Client: The target is chromosome partition protein Smc, from a termite gut metagenome, possibly just one domain of it: MRRSENNIELINKRKTKLLTDLKKVRDRLGELNHDLRKPGSFSAREYEKLLDEYNALQIKSRNIEDSLYDEFRMYGRQIENQLKAIT

The starting nanobody is: QVQLVESGGGLVQAGGSLRLSCAASGSLIGLNNMGWYRQAPGKQRELVAAIFSDGSTIYADSVKGRFTISRDNAKNTVYLQMNSLKPGDTAVYYCNLVQIPGGRLTQYWGQGTQVTVSS

Modelled complex:
Amino acid sequence: MRRSENNIELINKRKTKLLTDLKKVRDRLGELNHDLRKPGSFSAREYEKLLDEYNALQIKSRNIEDSLYDEFRMYGRQIENQLKAIT
Amino acid sequence: QVQLVESGGGLVQAGGSLRLSCAASGSLIGLNNMGWYRQAPGKQRELVAAIFSDGSTIYADSVKGRFTISRDNAKNTVYLQMNSLKPGDTAVYYCNLVQIPGGRLTQYWGQGTQVTVSS
């Protein structure tokens, strides 16, 4: 296996992991957004925890997006298209 | 942006009452939850009460039956009626507004108003 082909496979594996993680975070943010609009039977403690989780996941989402843009700068348009597809 | 202005804090004897007000101004977009938090010196901030866009409410266990949150949507103002006050209610009370426009949560905070309950 040539070094350049192995590096390409590692790059694609890393990109796929980041996109998968981002989708999971965005799916959870969607669930939290729904819950925060319609409280159900939340206690005050539970509401605070939902807000904290939302804030933490917003930060995580941004960090993953930044990693995708920084690590795959040469593929900028491809990354933008892939991020739009997992909205 | 959103600005929150609290009023109504002060010094009160145990067993007394106070009414806090928080007026929201600025770009009020989408569904808005408003609430009151409090923080005593050396303690973690805690949610006291919140009111959702649909008018539903939640309360901390320590204030249920004594405090009532209400909202005047026409004035974008939230109120906290605090009855049967105890020394343990002494804290800085902060108004909070949570906006969730288009799935993006943003929080705004007031500067706080001191409530001191003497025994």

How does it sit?

Consultant: The structures and binding effects are all predictions, not measurements, and may be mistaken. Numbering is sequential along each chain, with no antibody scheme.

The nanobody covers two helical stretches and the loop between them. In CDR1, its N33 hydrogen-bonds to target Y47 and the backbone of target L36, while its L31 rests on target R37. In CDR2, F52 lies against target P39 and Y47, flanked by S56 and I58. Framework Y37 and L47 meet target E48. In CDR3, V98 covers target L51, I100 meets target L36 and R37, and G103 and L105 engage target Y54.

Client: What does N33→P + I100→L do?

Consultant: The predicted effect is negative. Proline lacks the amide with which binder N33 bonds to target L36 and Y47, whereas leucine keeps position 100 hydrophobic. That makes proline the likelier culprit, but there is no reliable pose to check.

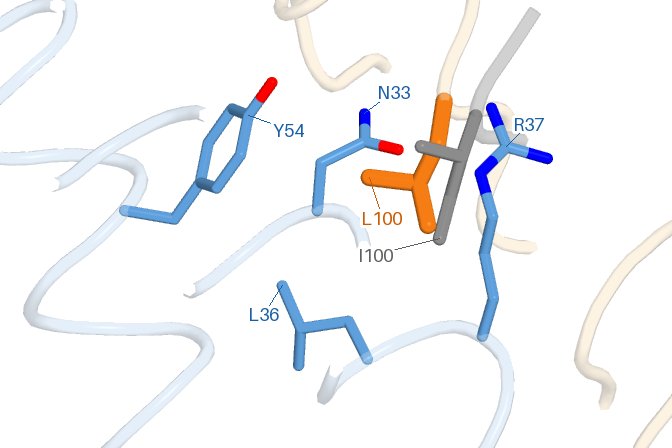
Binder I100→L near target N33, L36, R37 and Y54, with the old side chain gray, the new one orange and target residues blue. Only one of the repeated predictions is pictured each time, with dashes for its possible hydrogen bonds; some don't hold up in repeat predictions, and the text doesn't count them.

Client: And V98→M + L105→M?

Consultant: It scores below the parent sequence, which is still the starting design. Branched side chains against target L51 and Y54 become longer, more flexible ones. They may fit less neatly, though their placement is uncertain.

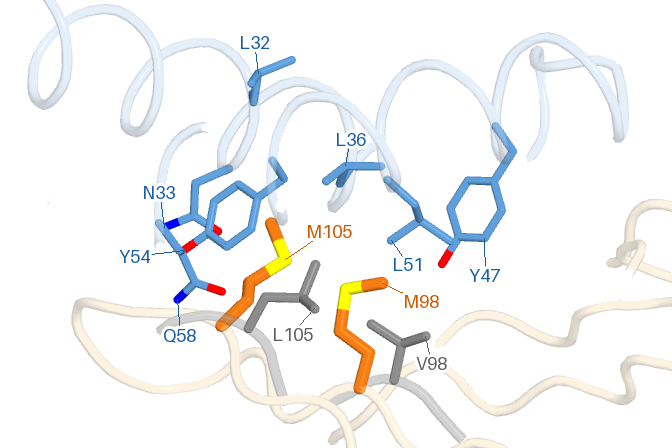
Binder V98→M + L105→M near target Y47, L51, Y54 and Q58.

Client: How about F52→L + S56→N + Y59→N + I100→K?

Consultant: That is a far poorer predicted binder, with no dependable pose. It removes the ring against target P39 and Y47 and puts a positive charge where isoleucine met target R37. Repulsion is plausible, but the mutations cannot be separated.

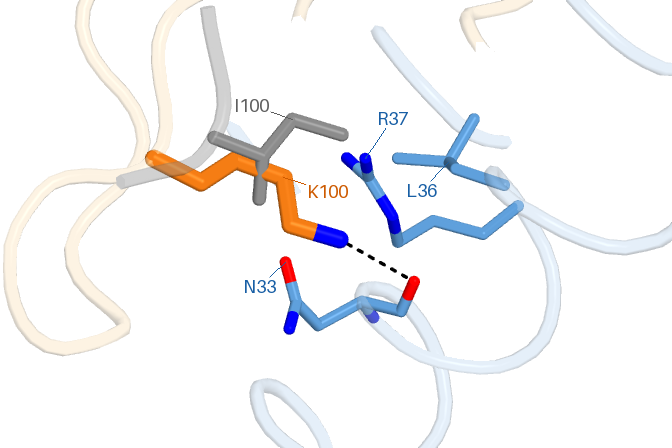
Binder I100→K near target N33, L36 and R37.

Client: What about F52→I + D54→T + I58→Q + Y59→M, all in CDR2?

Consultant: It scores far below the parent sequence. Binder F52 and I58 both lean on target Y47, while binder D54 and Y59 only graze the surface. Losing the ring and making position 58 polar may weaken that patch, although the new arrangement is unresolved.

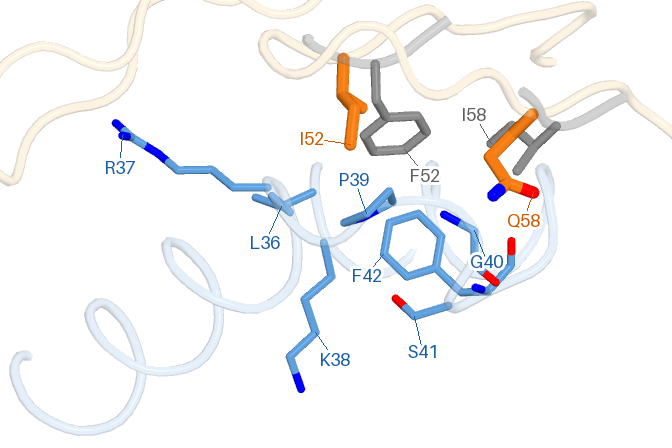
Binder F52→I + I58→Q near target L36, R37, P39 and F42.

Client: How does Y59→M + G103→N + L105→Y + Q107→Y fare?

Consultant: The predicted effect is negative. Binder G103 offers target Y54 a backbone hydrogen bond, and L105 rests on the same residue. Replacing flexible glycine and adding two rings could distort CDR3, but without a trustworthy pose that is conjecture.

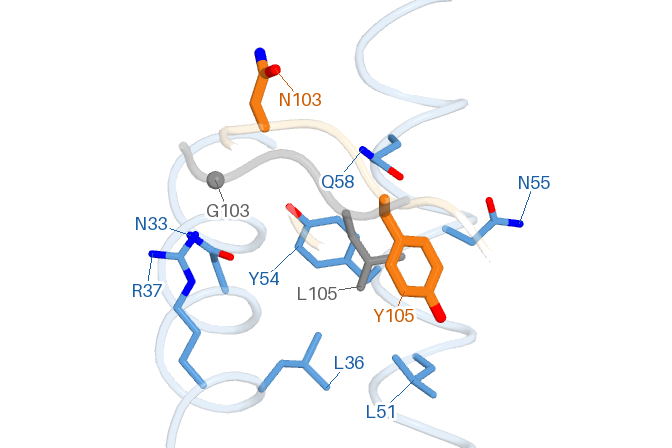
Binder G103→N + L105→Y near target L51, Y54, N55 and Q58.

Client: And S53→P + I100→L?

Consultant: This is a better predicted binder and becomes the parent sequence. L100 keeps isoleucine's packing against target L36 and R37 and the backbone bond to R37. Binder L105 gains a backbone bond to target Q58. P53 makes no lasting contact, though it might stiffen CDR2. Either mutation could be responsible.

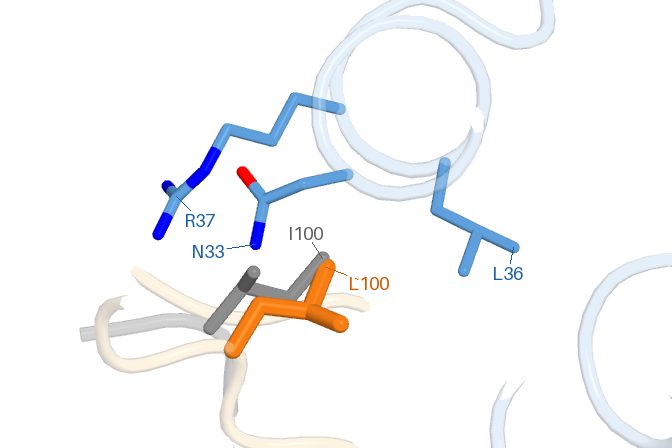
Binder I100→L near target N33, L36 and R37.

Client: What does R104→L + L105→T do?

Consultant: The predicted effect is about neutral. Position 104 is peripheral before and after. T105 gives up leucine's contacts with target Y54 and Q58, but binder G102 now bonds to both through its backbone and T106 covers Y54, perhaps compensating. The parent sequence stays.

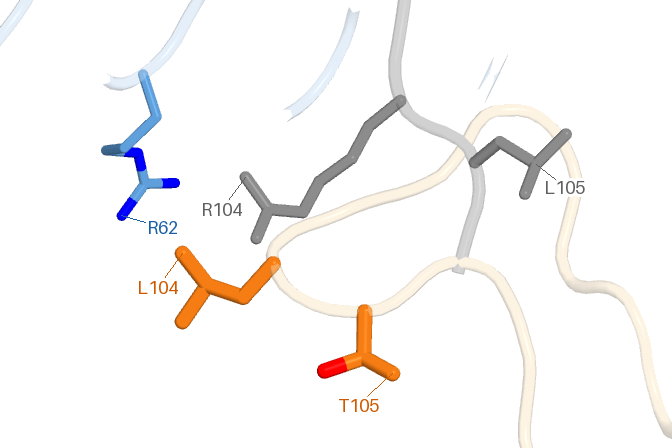
Binder R104→L + L105→T near target R62, with the old binder laid onto the new pose.

Client: How about F52→M + Y59→H + L100→F + L105→D?

Consultant: It scores below the parent sequence. F100 reaches further, adding target N33 and Y54, but M52 loses the packing on target P39 and Y47, and charged D105 has no stable contact. Those losses may outweigh the larger ring's reach.

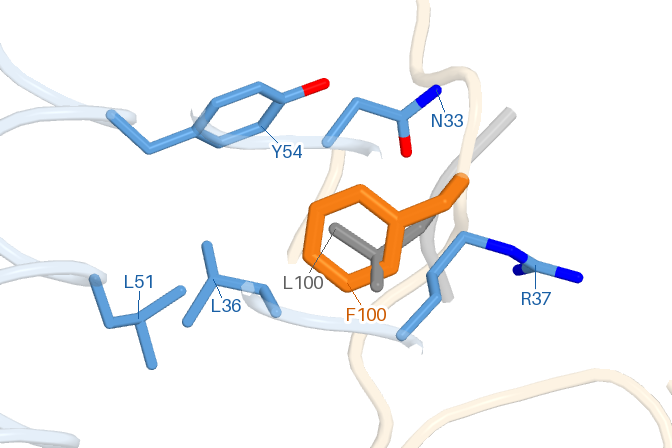
Binder L100→F near target N33, L36, R37 and Y54.

Client: And R104→K + L105→T?

Consultant: It scores about level and is not kept. Neither new side chain holds the target, but binder T106 settles on target Y54 and Q107 on target L51. Neighbors again appear to cover for the missing leucine.

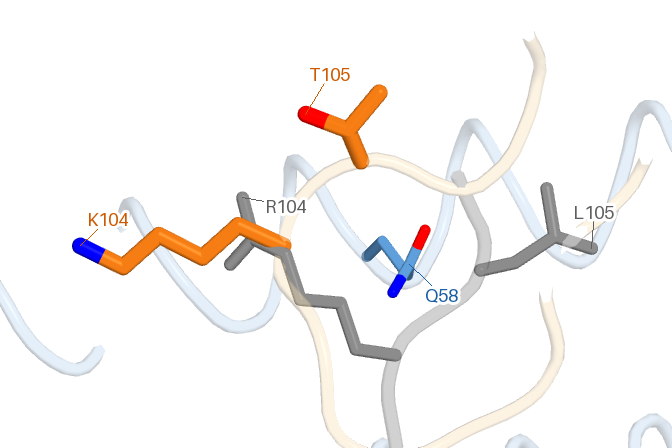
Binder R104→K + L105→T near target Q58, with the old binder superposed on the new pose.

Client: What happens with L100→P + L105→Y?

Consultant: Predicted binding is essentially unchanged, so the parent sequence stands. P100, which has no backbone NH, still touches target R37 but loses the hydrogen bond, and Y105 only brushes target R62. Binder N33 and V98 pick up bonds to target R37, and V98 reaches target Y54, possibly offsetting the losses.

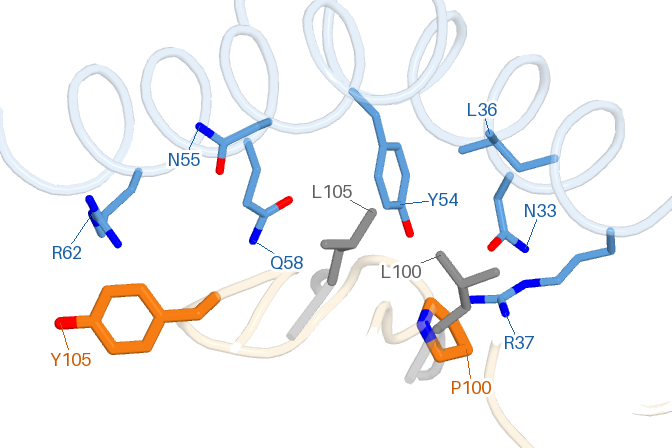
Binder L100→P + L105→Y near target L36, R37, Y54 and R62.

Client: And F52→L + Y59→T + R104→E + L105→K?

Consultant: It is a comparable predicted binder and is not carried forward. L52 keeps target P39 but leaves Y47, which binder A50 now covers. K105 disengages, while binder G102 bonds to target Y54. E104 only skims target R62, so reversing that charge yields no firm salt bridge.

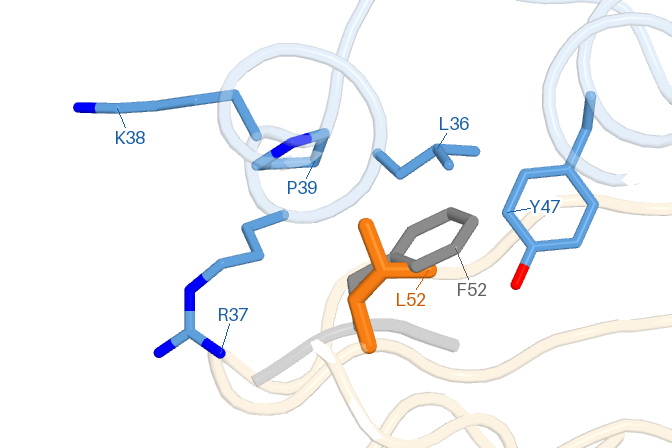
Binder F52→L near target R37, P39 and Y47.

Client: What about F52→S + L105→F?

Consultant: The predicted effect is negative. F105 spreads over target L51, Y54, N55 and Q58 but lacks leucine's backbone bond to Q58. S52 retains target P39 and loses Y47. Small, polar serine may be a poor partner for proline's nonpolar ring, though either mutation could be at fault.

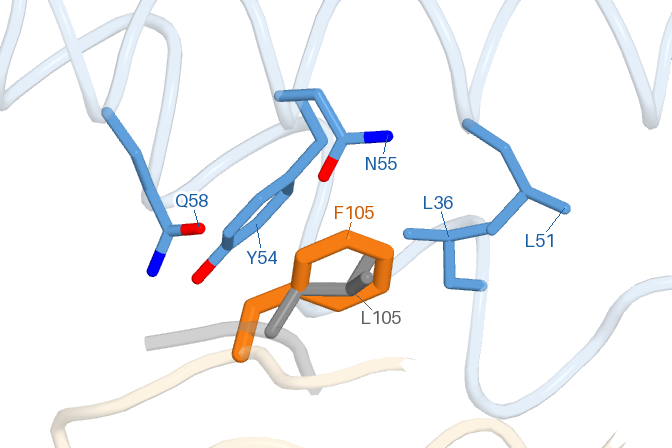
Binder L105→F near target L51, Y54, N55 and Q58.

Client: How does L100→H + L105→W compare?

Consultant: It is a poorer predicted binder. H100 loses the packing on target L36 and R37 and the backbone bond to R37. W105 moves onto that patch and hydrogen-bonds to target N33 and Y54, leaving Q58. Its broad contact apparently does not replace what the two leucines provided.

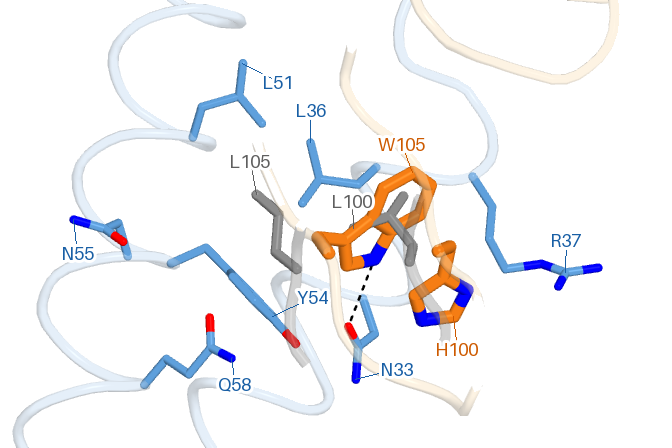
Binder L100→H + L105→W near target N33, L36, R37 and Y54.

Client: And V98→F + L105→T?

Consultant: It scores below the parent sequence. F98 extends from target L51 to L36 and Y54, and binder R104 gains salt bridges to target E65 and D66, while T105 disengages. The contacts do not readily explain the decline. Since L105→T appeared in two neutral designs, bulk at 98 is the suspect.

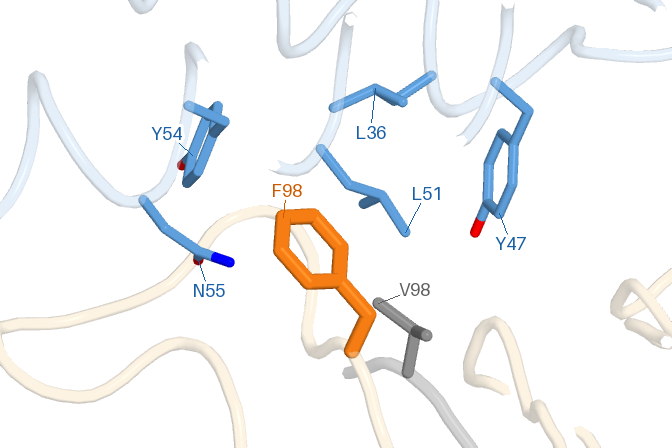
Binder V98→F near target L36, L51 and Y54.

Client: What does F52→V + L105→N do?

Consultant: The predicted effect is positive, and this becomes the parent sequence. V52 keeps target P39 while releasing Y47, and binder I58 gains target P39 and A44. N105 makes no lasting contact, but binder G102 bonds to target Y54. Compact valine may let CDR2 settle closer, though its contribution is not isolated.

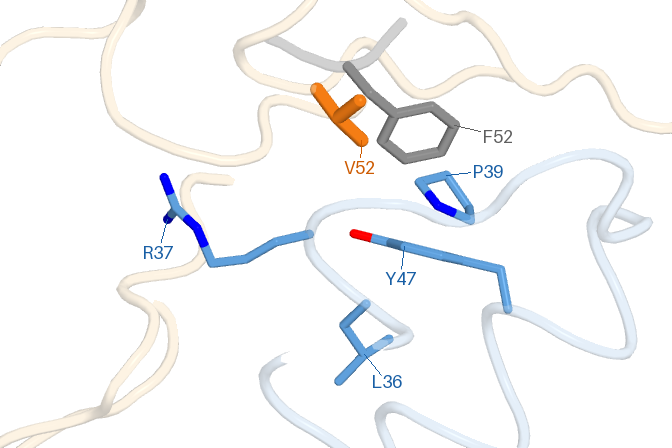
Binder F52→V near target L36, R37, P39 and Y47.

Client: How about N33→D + A50→V + Y59→A + G102→L?

Consultant: That is a poorer predicted binder. D33 keeps the bond to target Y47 but loses the one to the L36 backbone, plausibly because aspartate cannot donate as asparagine does. L102 loses glycine's backbone bonds to target Y54 and Q58. V50 packs more fully against target Y47, apparently not enough to compensate.

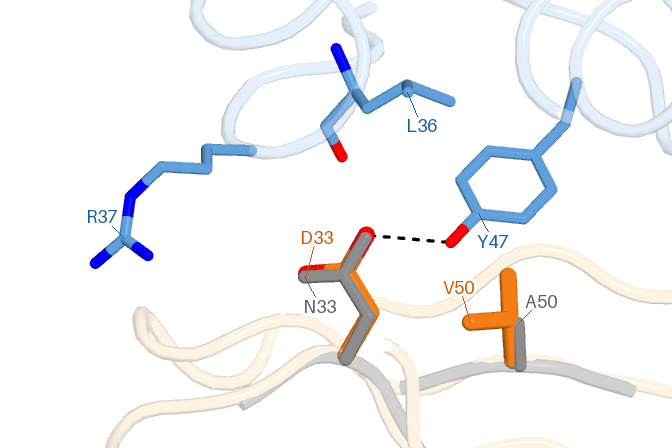
Binder N33→D + A50→V near target L36, R37 and Y47.

Client: And L28→T + S56→T + P101→L + N105→L?

Consultant: It scores above the parent sequence and replaces it. Restored L105 again rests on target Y54 and bonds through its backbone to target Q58. Binder G103 takes up a bond to target Y54 as G102 and T106 let go. T28 and L101 have no stable contact, and T56 just grazes target G40. Removing proline may help CDR3 rearrange, but the gain belongs to the combination.

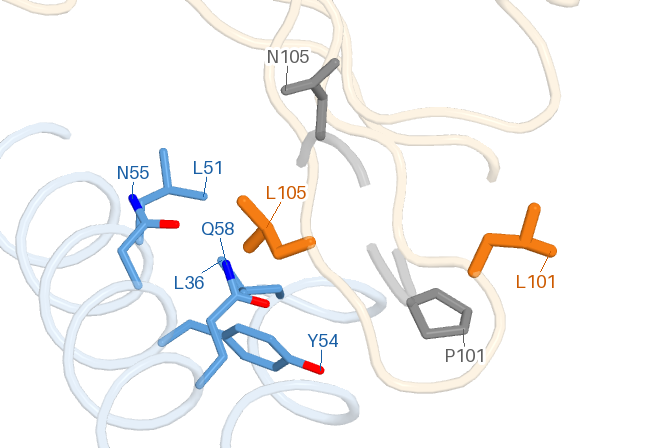
Binder P101→L + N105→L near target L51, Y54 and Q58, with the old binder laid onto the new pose.

Client: What about G103→T + L105→I?

Consultant: It scores about the same and is not adopted. I105 preserves leucine's contacts and adds packing on target N55 and Q58. T103 meets target L29, while the bond to target Y54 passes to binder G102. That looks like an even exchange.

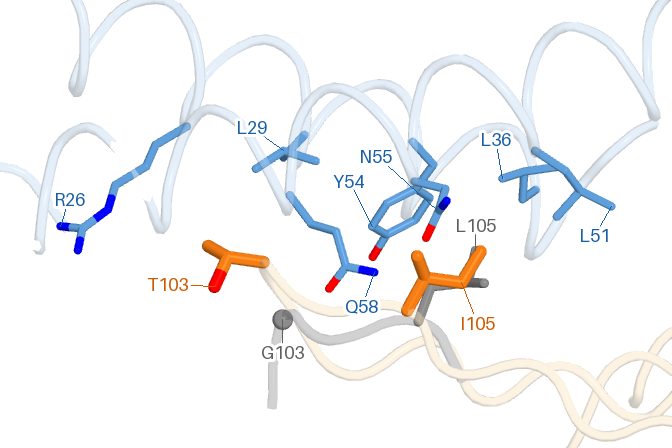
Binder G103→T + L105→I near target L29, Y54, N55 and Q58.

Client: And V52→Y + L105→M?

Consultant: The predicted effect is roughly neutral, leaving the parent sequence in place. Y52 adds target L36, R37 and Y47, and M105 adds target L51 and N55, while binder I58 loses target P39. Wider contact brings no evident advantage here.

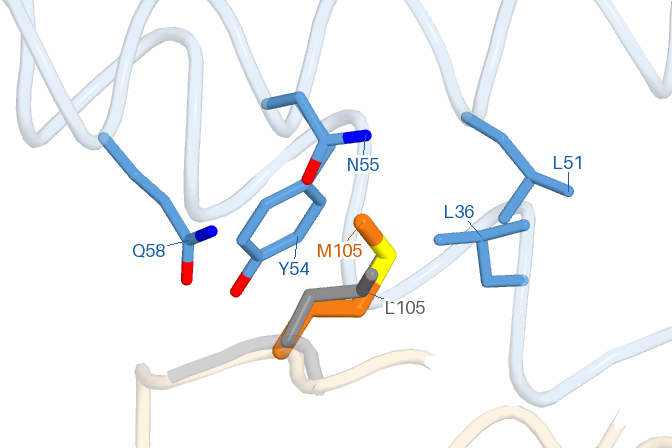
Binder L105→M near target L51, Y54, N55 and Q58.

Client: Which design is best overall?

Consultant: The one carrying L28→T + F52→V + S53→P + S56→T + I100→L + P101→L. It is a far better predicted binder than the start, with a moderately confident interface. Its sequence is: QVQLVESGGGLVQAGGSLRLSCAASGSTIGLNNMGWYRQAPGKQRELVAAIVPDGTTIYADSVKGRFTISRDNAKNTVYLQMNSLKPGDTAVYYCNLVQLLGGRLTQYWGQGTQVTVSS

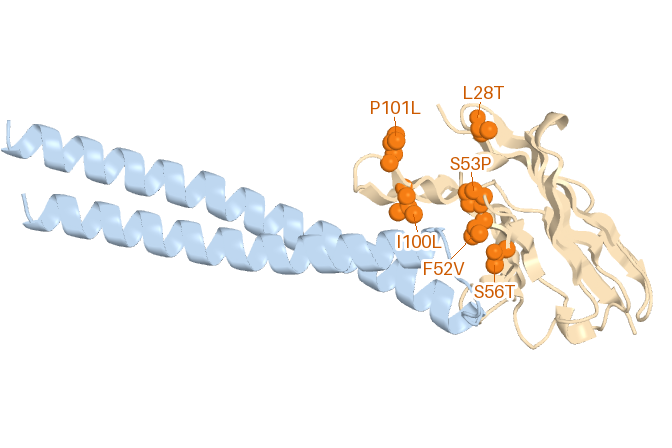
The whole final complex, with the target pale blue, the binder pale orange and side chains that differ from the start as orange spheres.

Client: So what does this target want from a binder?

Consultant: The predictions favor modest aliphatic side chains backed by hydrogen bonds involving the backbone. In CDR3, that means V98 on target L51, L100 on target L36, R37 and Y54, and L105 on target Y54 with a bond to Q58. Position 105 is forgiving, seemingly because neighbors such as the glycines at 102 and 103 can supply contacts.

Around target P39 and Y47, they favor binder V52 with hydrophobic I58, although leucine and tyrosine at 52 appear in neutral designs. They also favor keeping binder N33, whose amide links target L36 and Y47. Framework Y37 and L47 hold target E48, but no alternatives are compared.

They lean against replacing binder N33, enlarging V98, putting serine at 52 or glutamine at 58, placing lysine, histidine or phenylalanine at 100, or using phenylalanine, tryptophan or aspartate at 105. Each warning comes from combined mutations, so each is tentative. Across these designs, a bigger side chain that touches more of the target is no dependable route to better predicted binding.